Q: The target is a nuclear transport factor 2 family protein from Mesorhizobium: MDESCTWHTPGKSPIAGDYEGREATFGQFGRYGGETNGTFRADLLHVMASEDGRVVGVHRNTGERNGKRLDVLCCIVFDIKNGKVIDGREHFYDLYAWDAFWA

The starting binder is a nanobody: EVQLVESGGGLVQPGGSLRLSCAASGYTLSGKLVGWYRQAPGKGREFVAAIEPDGDTVYADSVKGRFTISRDNSKNTVYLQMNSLRAEDTAVYYCAADQDVFTMTWYWGQGTQVTVSS

Backbone model:
């Protein structure tokens, strides 16, 4: 991760937002783990890349929280520069399910 | 089966030092993103420190200058050296490792208790 990287979580849930810098981005990932008591998983299914260095990862996100279960697919669009992620943007197949899980 | 096991926690007086260890089995930590998080009772899990695949380190502002993360690949272990401990550092400390570069999937340890009290 680049030290000035940015991370974007969509939706209207309390965890949604734009996170600037490595510390804030790692904080967001820790939030996924902490809020699900360590059950959050993002299993990589596919990786695609363009010639200009954009990478898309398709992940299956699963977890348990407050009696709810998450099982959604996510596309994360990465901008890569000099072998480092400089931007990551999450796009969920079912954003309503994502928002409901974190509500 | 991937397991991360934290150790080195305990009771220490303010101003003291502890060194936490995270030993992995079933998973090679070399070349991986590995981090330390902590969770105090009734609070969310907070980022503490990370060591990136290239060896670059990241620290939360609250611990910068006091904590040092390091890696020993020959022992498949990551350490957190904690100096100048304060009462607010009291928490369960968790080791986390990224499964793949682009998944941002974390394997989580079970945690080790650190208590700083006079």
């Amino acid at each position: 991760m680049d030290e000035s990287c940015t991370w974007h979580t969509p939706g209207k849930s309390p965890i949604a937002g734009d996170y600037e810098g490595r510390e804030a981005t790692f904080g967001q990932f820790g939030r996924y783990g902490g809020e699900t008591n360590g059950t959050f998983r993002a299993d990589l299914l596919h990786v695609m890349a363009s010639e200009d260095g954009r990478v898309v990862g398709v992940h299956r996100n699963t977890g348990e929280r407050n009696g709810k279960r998450l099982d959604v697919l996510c596309c994360i669009v990465f901008d890569i520069k000099n072998g480092k992620v400089i931007d990551g943007r999450e796009h969920f197949y079912d954003l309503y399910a994502w928002d409901a899980f974190w509500a | 089966e991937v397991q991360l096991v934290e150790s080195g926690g305990g009771l220490v007086q303010p101003g003291g030092s502890l060194r936490l260890s995270c030993a992995a089995s079933g998973y090679t930590l070399s070349g991986k993103l590995v981090g330390w998080y902590r969770q105090a009772p009734g609070k969310g899990r907070e980022f503490v420190a990370a060591i990136e695949p290239d060896g670059d380190t990241v620290y939360a502002d609250s611990v910068k200058g006091r904590f040092t993360i390091s890696r020993d690949n020959s022992k498949n272990t990551v350490y957190l050296q904690m100096n100048s401990l304060r009462a607010e550092d009291t928490a369960v400390y968790y080791c986390a490792a990224d499964q793949d570069v682009f998944t941002m999937t974390w394997y989580w340890g079970q945690g080790t208790q650190v208590t700083v009290s006079s």

Where do they meet?

A: The nanobody's framework, CDR1 and CDR2 face a helical stretch of the target around Arg22 and Phe26, while CDR3 reaches strand residues such as Ala42, Leu44 and Phe78. All structures and outcomes here are computed, and none is measured in an assay. Numbering is sequential along each chain, not by an antibody scheme, and mutations are always in the binder.

Q: The first trial combines L33F in CDR1 with E52L and D56G in CDR2. What happens?

A: Leu33 rests on the target's Phe26. Glu52 and Asp56 form salt bridges with the target's Arg22, and Glu52 also hydrogen-bonds to its Met1 backbone. The trial is predicted to weaken binding, so the start remains the working design. Phe33 and Leu52 touch Phe26, but Arg22 loses its acidic partners, a likely cost.

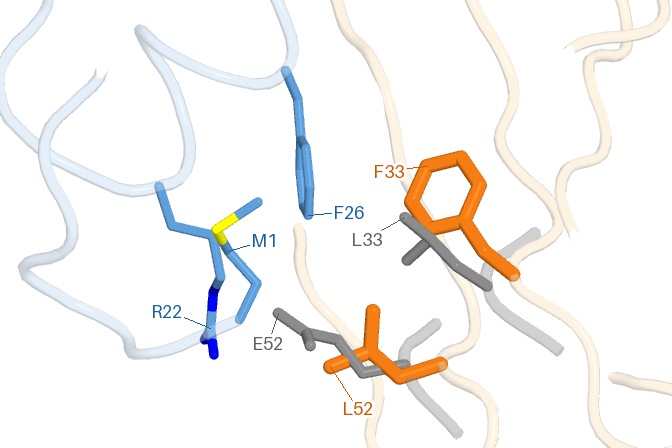
E52L and L33F near the target's Met1, Arg22 and Phe26, with old side chains gray, new ones orange and target residues blue. The close-ups each come from a single predicted structure, whose polar contacts are dashed; the description keeps to bonds found in a majority of the models.

Q: What about T105S in CDR3?

A: Thr105 lies against the target's Ala42. Predicted binding is essentially unchanged, and the mutation is not kept. Serine touches both Ala42 and Phe40, so threonine's methyl group seems dispensable.

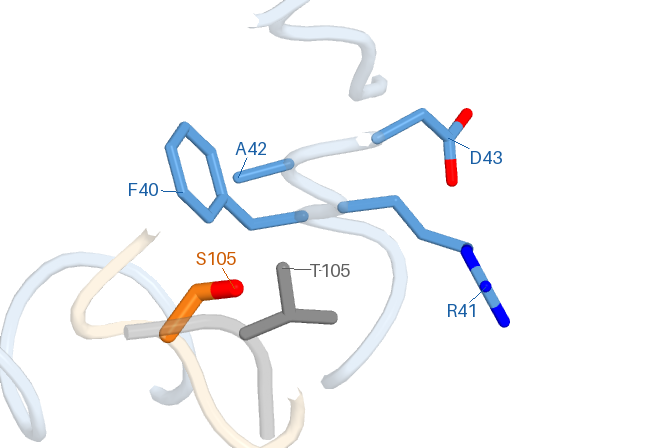
T105S beside the target's Phe40, Arg41, Ala42 and Asp43.

Q: And D56E?

A: Asp56 pairs with the target's Arg22. Lengthening it is predicted to leave binding about the same, so aspartate stays. Glutamate keeps that bridge and also reaches the target's Lys84, with no evident benefit.

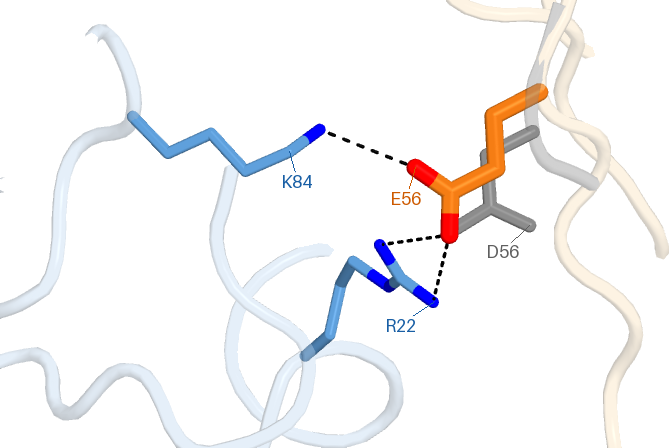
D56E with the target's Arg22 and Lys84.

Q: How do Q99I, T103S and M104P fare together in CDR3?

A: Gln99 grazes the target's Arg41, Thr103 contacts its Leu44 and His59, and Met104 its Met1, Trp7 and Phe29. This set is predicted to strengthen binding and becomes the working design. Ile99 has no steady contact, but Ser103 hydrogen-bonds to the Ala42 backbone, and Pro104 nestles among Trp7, Phe29, Ala42 and Ile76. Thr105 gains a hydrogen bond to the target's Phe40 backbone. Proline may stiffen the loop while filling a hydrophobic hollow, though no mutation is tested alone.

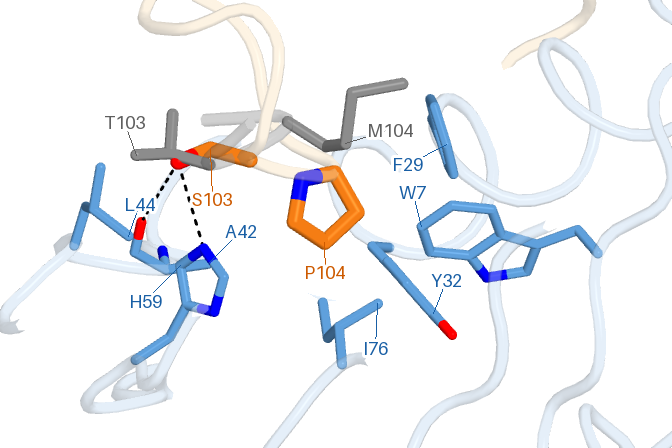
M104P and T103S among the target's Trp7, Phe29, Ala42, Leu44, His59 and Ile76.

Q: What comes of D54P in CDR2 with D100E in CDR3?

A: Asp54 forms a salt bridge with the target's Lys84, while Asp100 just brushes its Leu44. The pair is predicted to weaken binding and is dropped. Glu100 leans on Leu44, but Pro54 has no steady partner, and the binder's Asp56 loses its bridge to Arg22. The lost charge pairs probably outweigh the added packing.

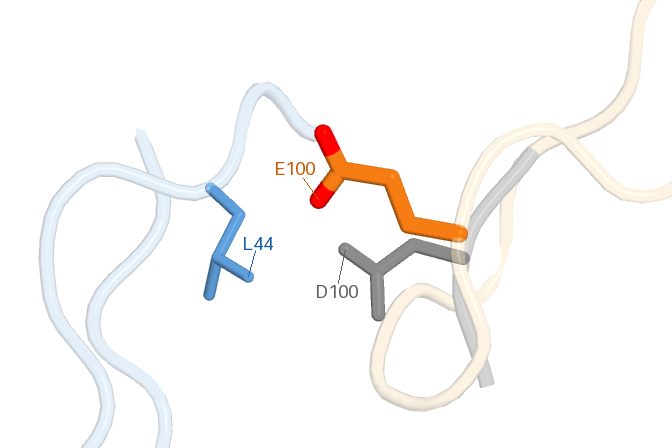
D100E beside the target's Leu44.

Q: And D54N with S103I?

A: Asp54 pairs with the target's Lys84, and Ser103 bonds to its Ala42 backbone. These mutations are predicted to weaken binding and are discarded. Ile103 reaches the target's Leu44, Val47 and Phe78, but both original links go, along with the Asp56 bridge and Thr105's hydrogen bond. Hydrophobic contact apparently fails to replace these polar links.

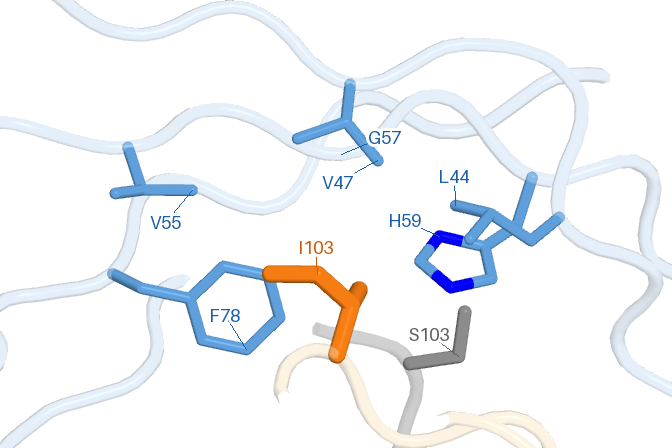
S103I near the target's Leu44, Val47, His59 and Phe78, with the old binder laid onto the new pose.

Q: What do E52L and Y59R do in CDR2?

A: Glu52 pairs with the target's Arg22, and Tyr59 skims its Glu23. Together the mutations are predicted to weaken binding, so neither is kept. Arg59 stays at the margin, while Leu52 lies against Arg22 and Phe26. Leucine cannot balance arginine's charge, which may explain the loss.

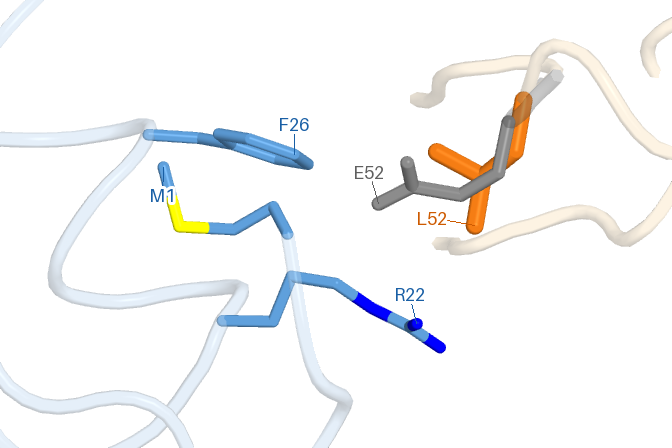
E52L near the target's Met1, Arg22 and Phe26.

Q: How about E52V with W106I in CDR3?

A: Glu52 bridges to the target's Arg22, and Trp106 rests on its Phe29. The combination is predicted to weaken binding greatly and is set aside. Val52 touches Phe26 instead, Ile106 still meets Phe29, and the binder's Thr105 shifts its hydrogen bond from Phe40 to Ala42. Losing the salt bridge and the aromatic ring could both matter.

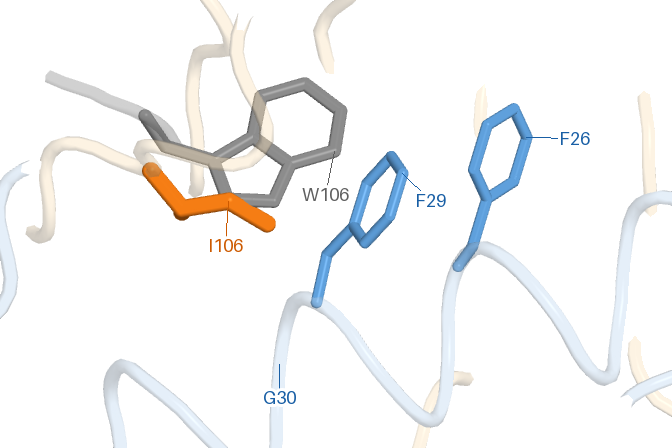
W106I beside the target's Phe26, Phe29 and Gly30.

Q: And W106F alone?

A: Here the tryptophan against the target's Phe29 gives way to a smaller ring. That is predicted to strengthen binding, and it joins the working design. Phe106 keeps the contact, and the binder's Pro104 now also touches the target's Tyr32, perhaps because the loop can settle closer.

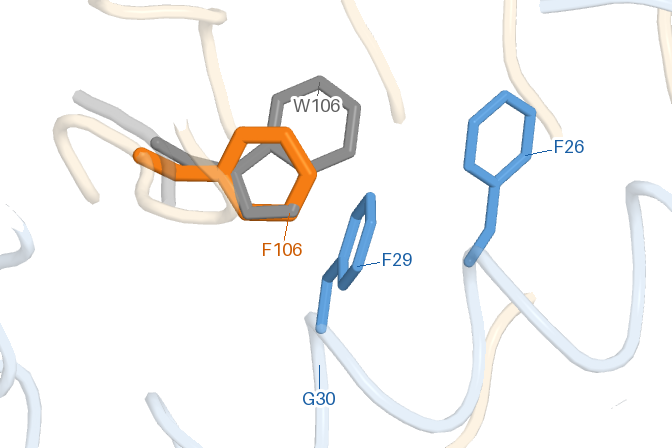
W106F beside the target's Phe26, Phe29 and Gly30.

Q: What is the effect of V101E and F102L in CDR3?

A: Val101 has no steady contact. Phe102 sits against the target's Val55 and Phe78, with its backbone hydrogen-bonded to His59. The pair is predicted to strengthen binding, so both carry forward. Leu102 keeps Phe78 and the hydrogen bond while trading Val55 for Val47. Leucine may fit this hydrophobic patch better, but Glu101 could contribute despite having no steady partner.

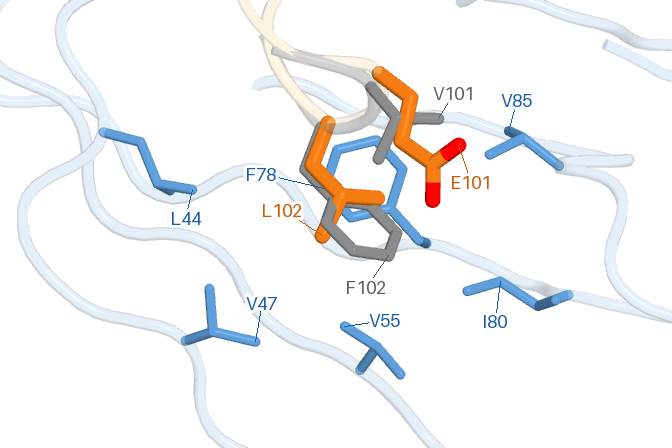
F102L and V101E near the target's Leu44, Val47, Val55 and Phe78.

Q: What about E52I with D56Y?

A: Both original acids pair with the target's Arg22. Replacing them is predicted to weaken binding sharply, and the working design stands. Ile52 touches Arg22 and Phe26, while Tyr56 finds no steady contact. Leaving the arginine without a countercharge is the likely problem.

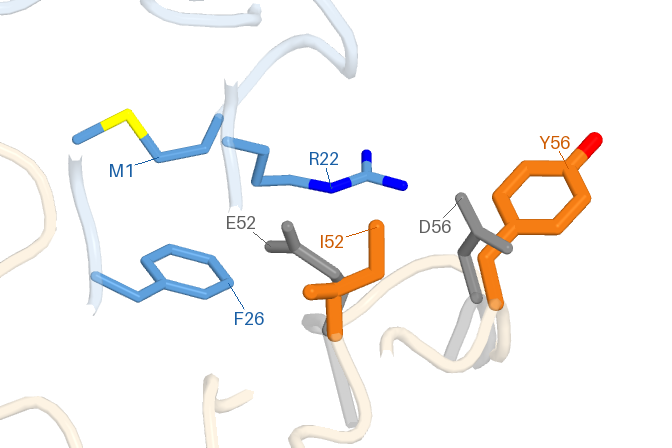
E52I and D56Y near the target's Met1, Arg22 and Phe26.

Q: And L33M with T105S?

A: Leu33 contacts the target's Phe26. Thr105 lies along its Phe40, Arg41 and Ala42, hydrogen-bonding to the Phe40 backbone. These mutations are predicted to strengthen binding, and both are adopted. Met33 stays on Phe26, and Ser105 keeps the packing but bonds to the Ala42 backbone. Flexible methionine may fit the ring better. T105S alone was neutral, but in a different CDR3, so the credit remains uncertain.

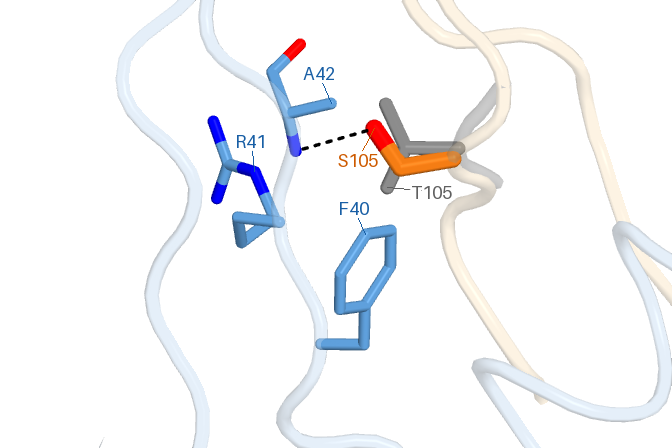
T105S along the target's Phe40, Arg41 and Ala42.

Q: How does the combination of D54S, D100E and S103N fare?

A: Asp54 pairs with the target's Lys84, Asp100 grazes its Leu44, and Ser103 bonds to its Ala42 backbone. The trio is predicted to weaken binding and is not kept. Ser54 loses the bridge, although the binder's Asp56 picks up Lys84. Glu100 touches Leu44 and Asn103 keeps the hydrogen bond, but Leu102 loses the target's Val47 and Pro104 its Trp7. The larger side chains may nudge CDR3 out of place.

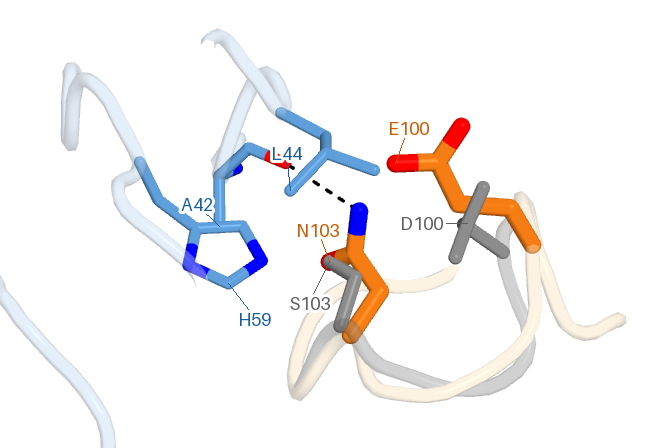
S103N and D100E near the target's Ala42, Leu44 and His59.

Q: What about I99V, L102V and F106L?

A: Ile99 now rests on the target's Arg41, Leu102 on its Val47 and Phe78, and Phe106 on its Phe29. Shrinking all three is predicted to weaken binding, so they stay as they are. Val99 hardly reaches Arg41, Val102 trades Val47 for Leu44, and Leu106 still touches Phe29. The smaller side chains probably fill the interface less well.

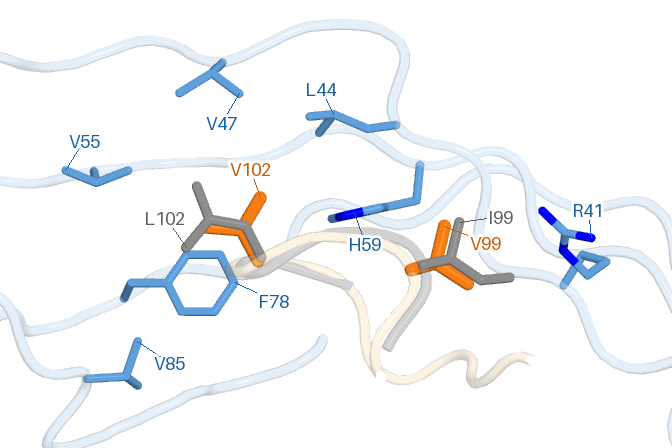
L102V and I99V near the target's Arg41, Leu44, Val47 and Phe78.

Q: And S103K by itself?

A: Ser103 hydrogen-bonds to the target's Ala42 backbone. Lysine there is predicted to weaken binding severely and is rejected. The bond disappears and the new positive charge sits near the target's Arg41, so repulsion probably adds to the loss.

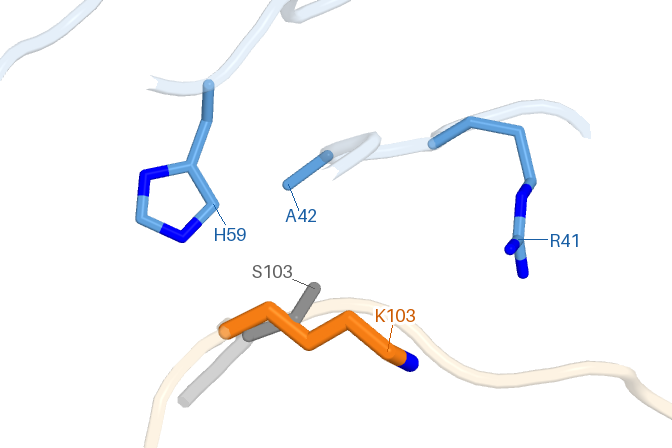
S103K near the target's Arg41, Ala42 and His59.

Q: What does Y59W do?

A: Tyr59 only skims the target's Glu23. The swap makes no real difference to predicted binding, and tyrosine stays. Tryptophan is equally peripheral, so its larger ring seems to have little to engage.

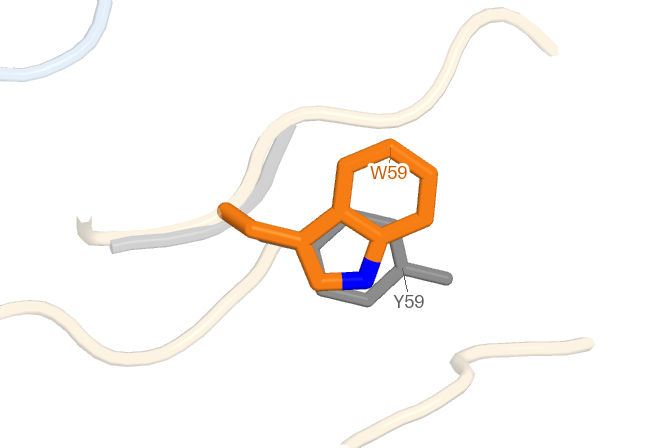
Y59W, with no target residue close enough to be drawn.

Q: How about A50I in CDR2 with S105M?

A: Ala50 touches the target's Phe26, while Ser105 runs along its Phe40 to Ala42 and bonds to the Ala42 backbone. Enlarging both is predicted to weaken binding greatly, and neither is retained. The new residues keep those neighbours, but methionine lacks the hydroxyl for that bond. The binder's Ile99 and Trp108 also lose the target's Arg41 and Gly38 respectively, suggesting that the bulk shifts the fit.

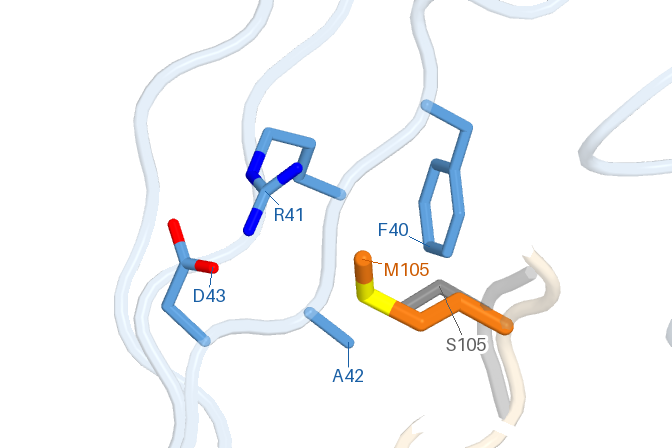
S105M beside the target's Phe40, Arg41, Ala42 and Asp43.

Q: And Y59F, L102F and S103R?

A: Tyr59 brushes the target's Glu23, Leu102 contacts its Val47, Phe78 and His59, and Ser103 bonds to its Ala42. This set is predicted to weaken binding substantially and is dropped. Phe59 remains marginal, and Phe102 keeps only Phe78. Arg103 retains the hydrogen bond and adds packing and a salt bridge with the target's Asp43. Those gains do not explain the result; crowding in CDR3 might.

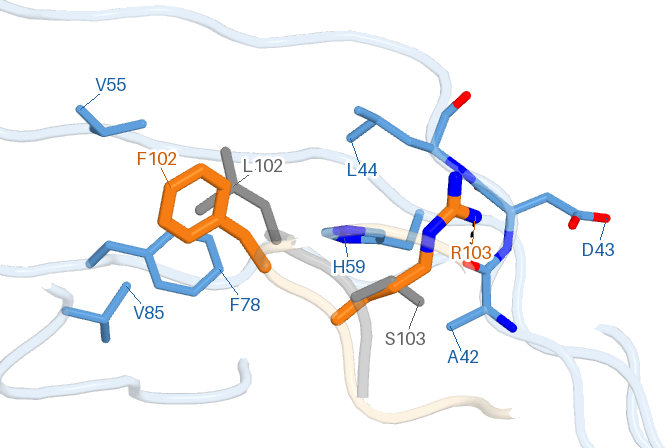
L102F and S103R near the target's Ala42, Asp43, Leu44, His59 and Phe78.

Q: Which design is best overall?

A: The working design with L33M, Q99I, V101E, F102L, T103S, M104P, T105S and W106F is predicted to bind far more strongly than the start, with a confidently modelled interface. Its sequence is: EVQLVESGGGLVQPGGSLRLSCAASGYTLSGKMVGWYRQAPGKGREFVAAIEPDGDTVYADSVKGRFTISRDNSKNTVYLQMNSLRAEDTAVYYCAADIDELSPSFYWGQGTQVTVSS

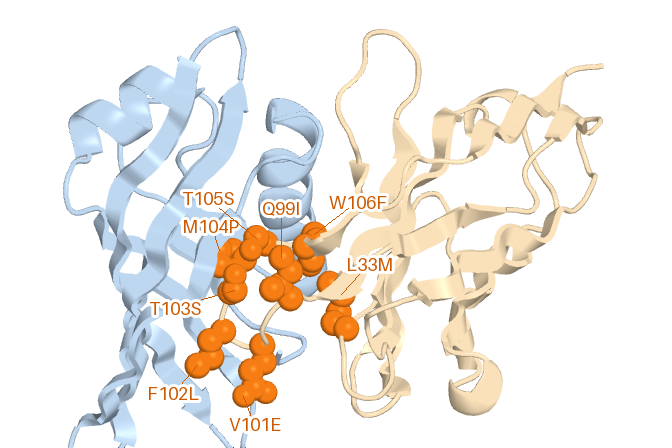
The whole final complex, with the target pale blue, the binder pale orange and side chains that differ from the start as orange spheres.

Q: What does this target want from a binder?

A: The predictions favor acids at binder positions 52, 54 and 56, facing the target's Arg22 and Lys84. Every trial removing one fares worse, though always alongside other mutations. The target's Phe26 is cradled by Met33, Ala50 and the framework's Tyr37 and Phe47, with those framework residues left untested.

In CDR3, they favor hydrophobic residues of well-matched size: Ile99 against the target's Arg41, Leu102 against Val47 and Phe78, Pro104 among Trp7, Phe29, Tyr32 and Ile76, and Phe106 on Phe29. Positions 103 and 105 suit small hydroxyl-bearing residues that hydrogen-bond to the target's backbone around Ala42.

They disfavor trading the CDR2 salt bridges for hydrophobic contact, putting bulk or positive charge at 103, and enlarging 50 and 105 together. A bigger ring at peripheral position 59 offers no predicted gain.